The target is a bacterial pyridoxamine 5'-phosphate oxidase N-terminal domain-containing protein.

Target sequence: MMNEQVKKILENNLWEAATVCSKGFPNVVPVGFKAVLDDGRLAIGDVFLKQTLENIEANHRIAISAFDPKTTEGYQIKGRADYVTDGPVVEKFKALAEELFHGACTTKGAVIITPEKIVVTTPGPDNKKILPLE

Starting nanobody, numbered sequentially along the chain: QVQLVESGGGLVQPGRSLRLSCAASGYNVSYNVAAWYRQAPGKQRELVASIYLDWLTVYADSVKGRFTISRDNGKNTVYLQMNSLKPEDTAVYYCNVNLLTYWGQGTQVTVSS

A model of the two together, with the target as the first chain:
């Protein structure tokens, strides 16, 4: 289960998704189709992912950064990323794309993120603290 | 707390125009998909228009060429410009943001001679 405050920040703010290639070059992109799953994993719908997917398939590493620009409350979620092309998460993202875009785009699959470390990025006394995984 | 407040509805004659506004607080409308839905009496709620990244827009076939969705990120507001209104456009119009997560309470549009 994701910590409720972390979940609130993730659900209501932009995510920047960071990955690295096999040679160590970073890649950082915003993502649109996203979800916090009931079991505490994160999901990103594959609508326009290219380099991100190549990096994930090479090493399975990802970090997600999100923060509320009004309060500066923020978190970095580091974890393992796995790409899947079927299952209930993919079907949910496909249904969402059909509902909102009527075929103008669709999702080919999803990146499923298993959190391994949650770092507080909020400026101030809690900055860099590691939150327990639930 | 996220709140969406629609305005700009009303009674108009066929052929006229209205502009609906959806002012958001507690959420930045530029962060993800924003959309307008409508529900006519006795019908299911249907998508009217959606916008993502200010360049990916989708419209229902019945409104293409007449309606335009847009947003003003400085005002944190989503718009629906409705031109050449027809009686078939009569409905309660709802704004939503964040991949269908947050919804307004709706504004009535009535097109009648």
């Amino acid at each position: 289960m994701m910590n409720e405050q972390v979940k609130k920040i993730l659900e209501n703010n932009l995510w920047e998704a960071a990955t690295v290639c096999s040679k160590g070059f970073p890649n950082v992109v915003p993502v649109g189709f996203k979800a916090v799953l009931d079991d505490g994993r994160l999901a990103i719908g594959d609508v326009f992912l290219k380099q991100t997917l190549e990096n994930i398939e090479a090493n399975h590493r990802i970090a997600i950064s999100a923060f509320d620009p009004k309060t500066t409350e923020g978190y970095q979620i580091k974890g393992r990323a796995d790409y899947v092309t079927d299952g209930p998460v993919v079907e949910k993202f496909k249904a969402l794309a059909e509902e909102l875009f009527h075929g103008a785009c669709t999702t080919k699959g999803a990146v499923i993120i298993t959190p391994e470390k949650i770092v507080v990025t909020t400026p101030g006394p809690d900055n860099k603290k590691i939150l327990p995984l639930e | 707390q996220v709140q969406l407040v629609e305005s700009g509805g009303g009674l108009v004659q066929p052929g006229r125009s209205l502009r609906l506004s959806c002012a958001a607080s507690g959420y930045n409308v530029s962060y993800n998909v924003a959309a307008w839905y409508r529900q006519a009496p006795g019908k299911q709620r249907e998508l009217v228009a959606s916008i993502y990244l200010d360049w990916l827009t989708v419209y229902a076939d019945s409104v293409k060429g007449r309606f335009t969705i847009s947003r003003d990120n400085g005002k944190n507001t989503v718009y629906l410009q409705m031109n050449s209104l027809k009686p078939e456009d009569t409905a309660v119009y709802y704004c939503n943001v964040n991949l269908l997560t947050y919804w307004g309470q709706g504004t009535q549009v009535t097109v009648s001679s």

Every structure and outcome here is a computational prediction, and none has been measured in an experiment.

## Candidate 1

The starting nanobody, as first parent, receives Y31F in CDR1 and L100Y in CDR3. Binder Y31 rests against target N13 and L14, and binder L100 against the target's helical L96 and L100.

The pair is strongly disfavored by the calculation, and no reliable complex emerges. The lost hydroxyl or a bulky ring beside the helix could be responsible.

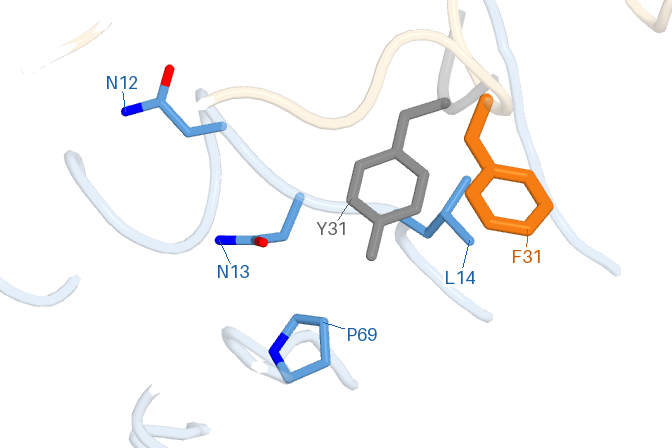
Y31F overlaid on the parent's pose near target N13 and L14, with the old side chain gray, the new one orange and target residues blue. Throughout, dashed lines are the polar contacts of just the one model drawn; a bond that most other predictions lack is treated as absent in the text.

## Candidate 2

The mutations are L53F in CDR2 and L99F in CDR3. Binder L53 has no consistent partner, while L99 touches target F33.

This candidate is predicted to be beneficial and becomes the parent. Binder F53 reaches target P30, and F99 spans target G32, F33, L96 and L100. Binder N28 gains a backbone hydrogen bond with target N12, while binder N32 loses its bond to target G32. The larger rings probably bury more nonpolar surface, though neither can be credited alone.

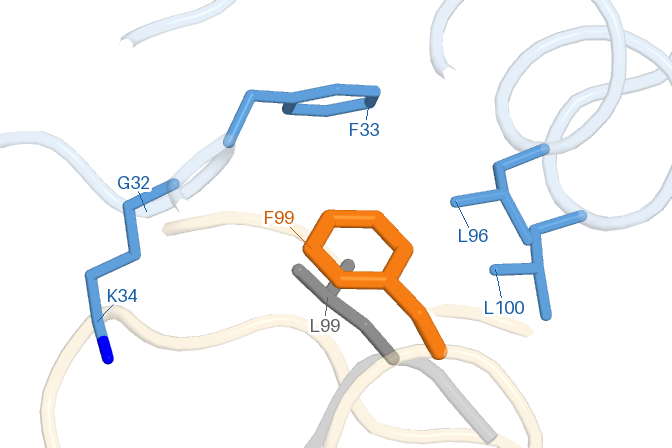
L99F among target G32, F33, L96 and L100.

## Candidate 3

Y27F, S30R and A35L all fall in CDR1. Binder Y27 lies against target N12, whereas S30 and A35 only graze target L14 and L100, respectively.

The result is far inferior by the score. With no dependable pose, the cause stays open, though two enlarged side chains may crowd the interface.

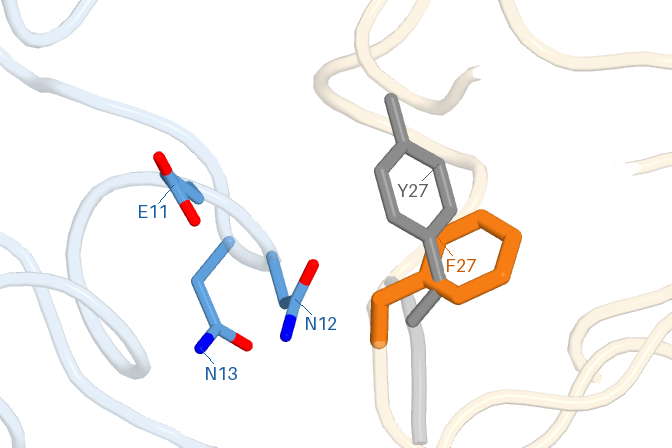
Y27F superimposed on the parent's pose beside target E11, N12 and N13.

## Candidate 4

N28R in CDR1 comes with Y102A in CDR3. Binder N28 shares a backbone hydrogen bond with target N12 and touches N13 and P69. Binder Y102 also hydrogen-bonds to target N12.

The mutations are predicted to diminish binding sharply, and the nanobody cannot be placed with confidence. Changing two partners of target N12 together may loosen that anchor.

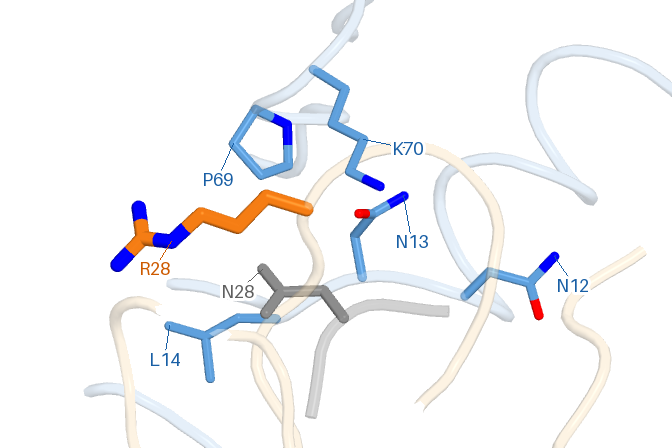
N28R laid over the parent's pose near target N12, N13, P69 and K70.

## Candidate 5

This candidate carries N32T in CDR1 and F99Y. Binder N32 brushes target residues including L14 and G32, while F99 contacts target G32, F33, L96 and L100.

The combination is predicted to be deleterious. Binder T32 finds no stable partner. Y99 hydrogen-bonds to the backbone of target G32 and F33 but no longer reaches target L100. Those bonds may not repay the cost of burying a hydroxyl, although T32 could also be at fault.

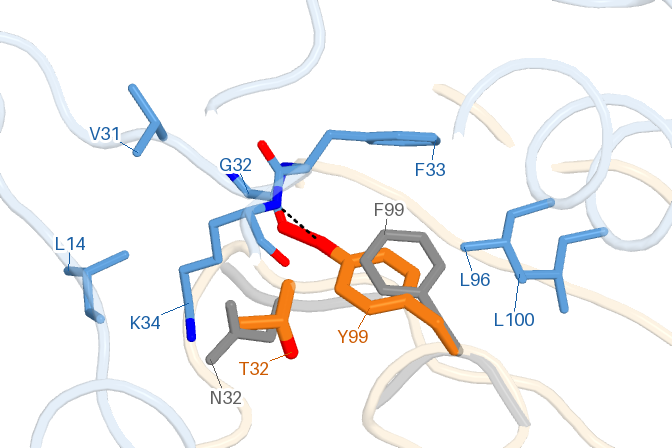
F99Y and N32T with target G32, F33, L96 and L100.

## Candidate 6

CDR1 receives N28E and Y31Q. Binder N28 engages target N12, N13 and P69, and Y31 leans on target L14.

The calculation disfavors the pair. Binder Q31 hydrogen-bonds to target N13 and the L14 backbone, but E28 trades the old contacts for one with target K70. Losing the backbone pairing with target N12 plausibly outweighs the new bonds.

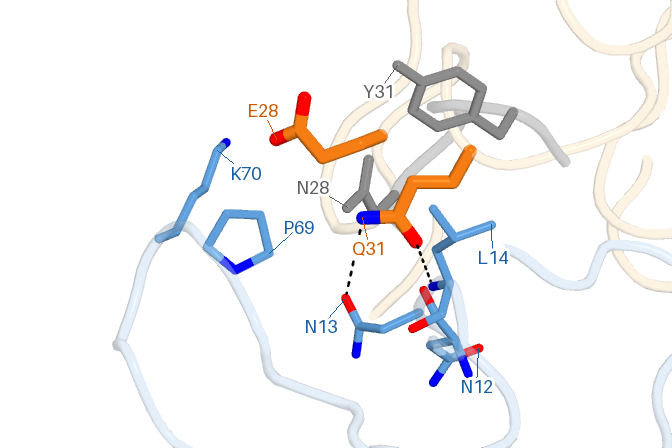
Y31Q and N28E near target N12, N13, L14 and K70.

## Candidate 7

S50D and I51V in CDR2 join F99S. Binder S50 hydrogen-bonds to the backbone of target L100 and touches F101, which binder I51 only skims. Binder F99 sits between target F33 and L96.

The set is predicted to be strongly deleterious and yields no credible pose. Charged aspartate cannot donate a hydrogen bond as serine does, and S99 offers little nonpolar surface, so either could contribute.

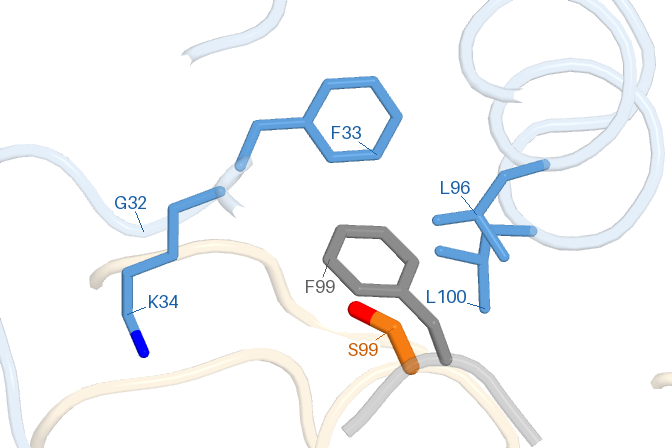
F99S beside target F33, L96 and L100.

## Candidate 8

S30A is paired with Y52I in CDR2. Binder S30 scarcely meets target L14. Y52 hydrogen-bonds to the backbone of target G32 and F33 and presses against both, as well as target F101.

This candidate is far inferior to the parent by the score, with no trustworthy complex. Y52I is the likelier cause, since it removes both ring and hydroxyl, but it is not tested alone.

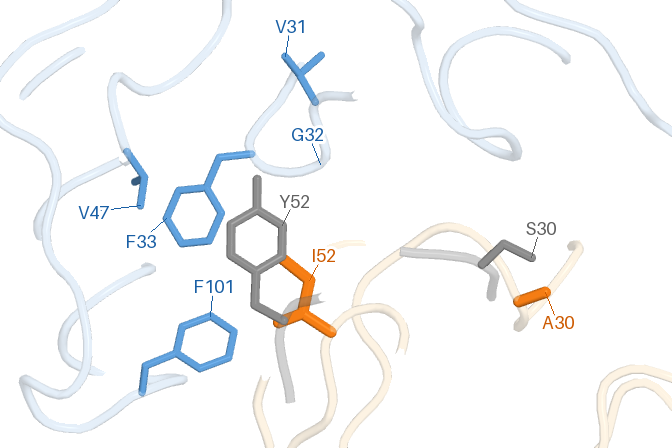
Y52I and S30A with target G32, F33 and F101.

## Candidate 9

The binder mutations are Y31N, I51Y and L100E. Y31 touches target L14, I51 grazes target F101, and binder L100 lies along target L96 and E99.

The trio is heavily disfavored by the calculation, and its placement is uncertain. A glutamate facing the target's nonpolar L96 and acidic E99 is one plausible liability.

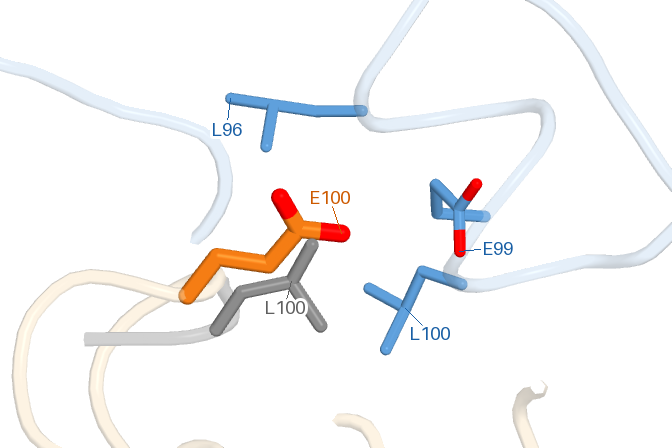
Binder L100E facing target L96, E99 and L100.

## Candidate 10

N28K accompanies I51F and W55F in CDR2. Binder N28 holds target N12, N13 and P69, I51 skirts target F101, and W55 rests on target F48.

These changes are predicted to diminish binding greatly. Binder F51 and F55 keep the old partners, but K28 has no lasting contact and Y31 leaves target L14. Release of this part of CDR1 may explain the decline, despite a new salt bridge from framework R45 to target E99.

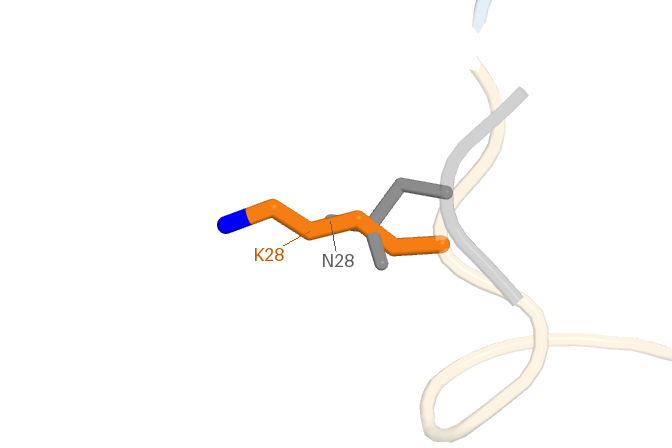
N28K with the parent laid onto the new pose, and no target residue near enough to draw.

## Candidate 11

Here A35M is combined with F99H. Binder A35 just reaches target L100, and F99 contacts target G32, F33, L96 and L100.

The pair is predicted to be highly deleterious, and no convincing pose results. Histidine may be too polar for this patch, or methionine too large for position 35.

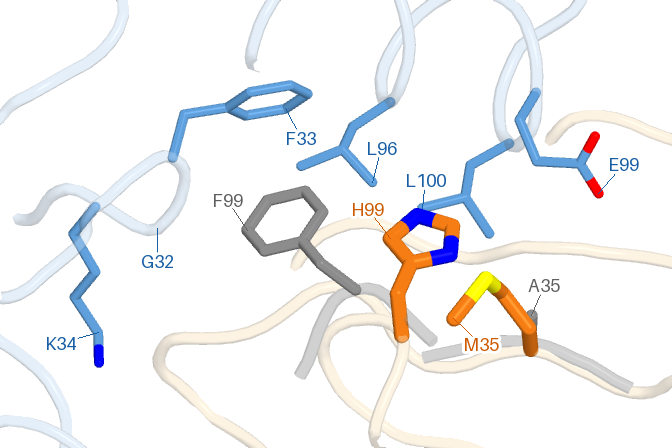
F99H and A35M overlaid on the parent's pose near target F33, L96 and L100.

## Candidate 12

The mutations are Y27L and S50R. Binder Y27 touches target N12, while S50 bonds to the backbone of target L100 and contacts F101.

By the score, this candidate is far inferior, and its binding geometry is unresolved. Arginine may not fit where serine approaches the target backbone, though the lost ring at position 27 could also matter.

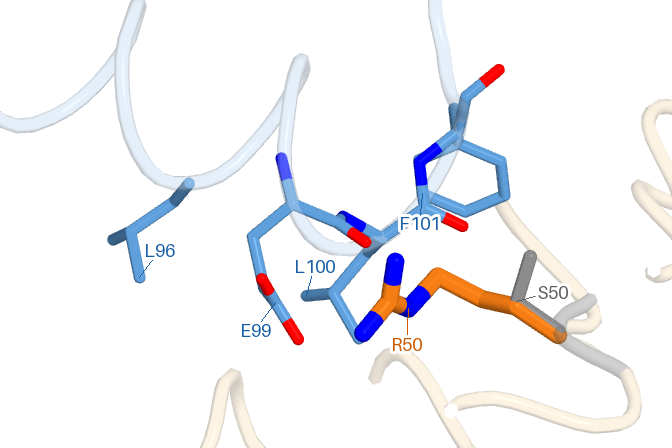
S50R superimposed on the parent's pose beside target E99, L100 and F101.

## Candidate 13

Y27K, Y52H and F99L enter together. Binder Y27 meets target N12, Y52 bonds to the backbone of target G32 and F33, and F99 bridges that loop and target L96 and L100.

The calculation strongly disfavors the set. Binder K27 lands near target K8, H52 touches target F33 and F101 without the backbone bonds, and L99 retains target F33 and L96. Charge repulsion and the missing hydrogen bonds are the likely costs.

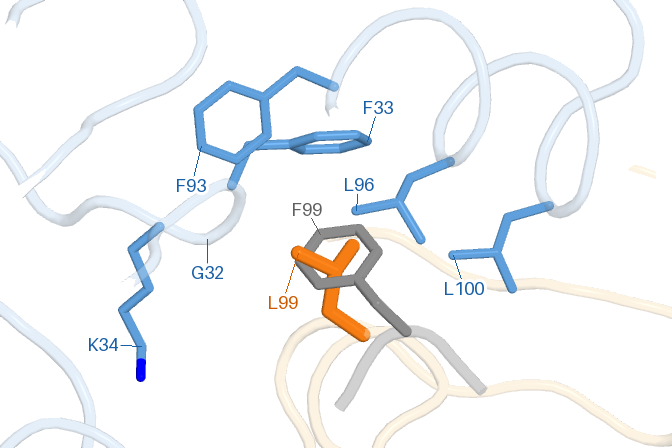
F99L among target F33, F93, L96 and L100.

## Candidate 14

N28Q is combined with F99L. Binder N28 pairs with the backbone of target N12 and touches N13 and P69, while F99 covers target G32, F33, L96 and L100.

The pair is predicted to boost binding and is carried forward. Binder Q28 keeps the old contacts and adds a hydrogen bond to the backbone of target L14. L99 holds target F33 and L96, while binder L100 picks up target L100. The longer amide probably helps, and leucine appears sufficient at position 99, suggesting that candidate 13 suffers from its other mutations.

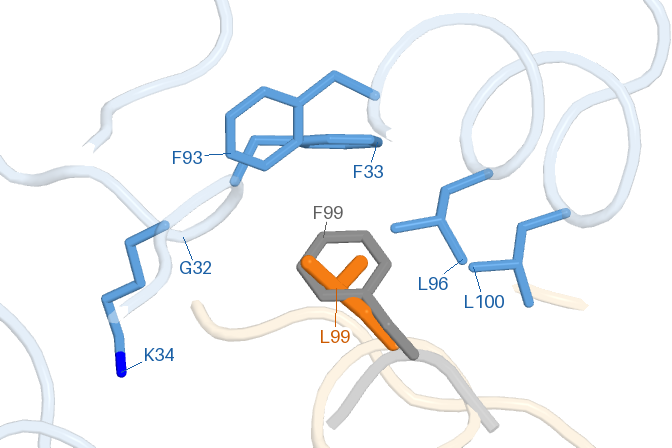
F99L next to target F33, F93, L96 and L100.

## Candidate 15

The new parent receives G26E in CDR1, V58N in CDR2 and T101K in CDR3. Binder G26 grazes target N12, V58 lies against target F101 and H102, and T101 has no regular partner.

This candidate is favored by the calculation and is kept. Binder N58 preserves the packing and adds hydrogen bonds to target H102 and the backbone of target L100. K101 forms a salt bridge with target E11, while E26 stays peripheral. The new polar contacts likely supply the gain, though their shares are unknown.

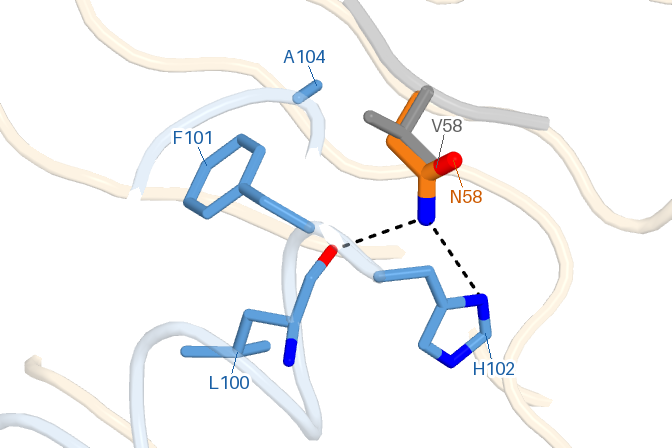
V58N beside target L100, F101 and H102.

## Resulting design

Candidate 15 is the best overall, far superior to the starting nanobody by the score. It carries G26E, N28Q, L53F, V58N and T101K, with position 99 back at leucine, and its interface is confidently predicted.

Final sequence: QVQLVESGGGLVQPGRSLRLSCAASEYQVSYNVAAWYRQAPGKQRELVASIYFDWLTNYADSVKGRFTISRDNGKNTVYLQMNSLKPEDTAVYYCNVNLLKYWGQGTQVTVSS

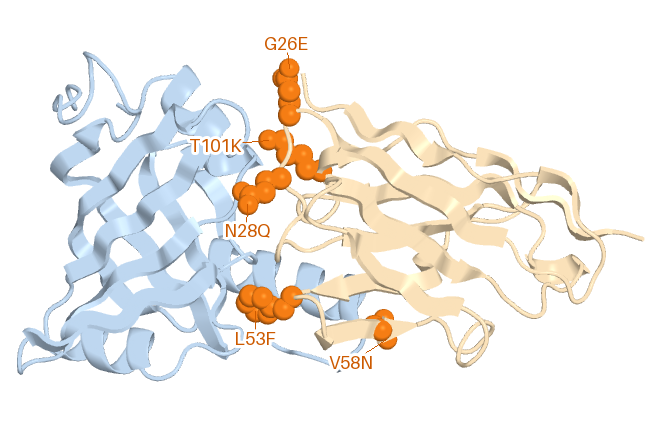
The final complex, with the target pale blue, the binder pale orange and side chains that differ from the start as orange spheres.

The predictions favor a nonpolar core over target F33, L96, L100 and F101, supplied by binder V33, Y52, L99 and L100. Tyrosine suits position 52 because it also bonds to the target backbone, and position 99 accepts leucine or phenylalanine. Binder F53 extends this surface to target P30, and W55 and L56 to target F48.

Around the core, they favor well-matched polar groups. Binder Y27, Y102 and a neutral amide at 28 gather around target N12. A small serine at 50 and asparagine at 58 bond to the backbone of target L100, framework Y37 bonds to target E99, and lysine at 101 pairs with target E11.

Disfavored candidates put charges at binder positions 28, 50 or 100, place polar groups at 99, enlarge A35, or replace the tyrosines at 27, 31, 52 or 102. Because every candidate combines mutations, these preferences are inferences. Overall, the predictions favor adding polar contacts at the rim while preserving the nonpolar core and the backbone bonds made by binder positions 28, 50 and 52.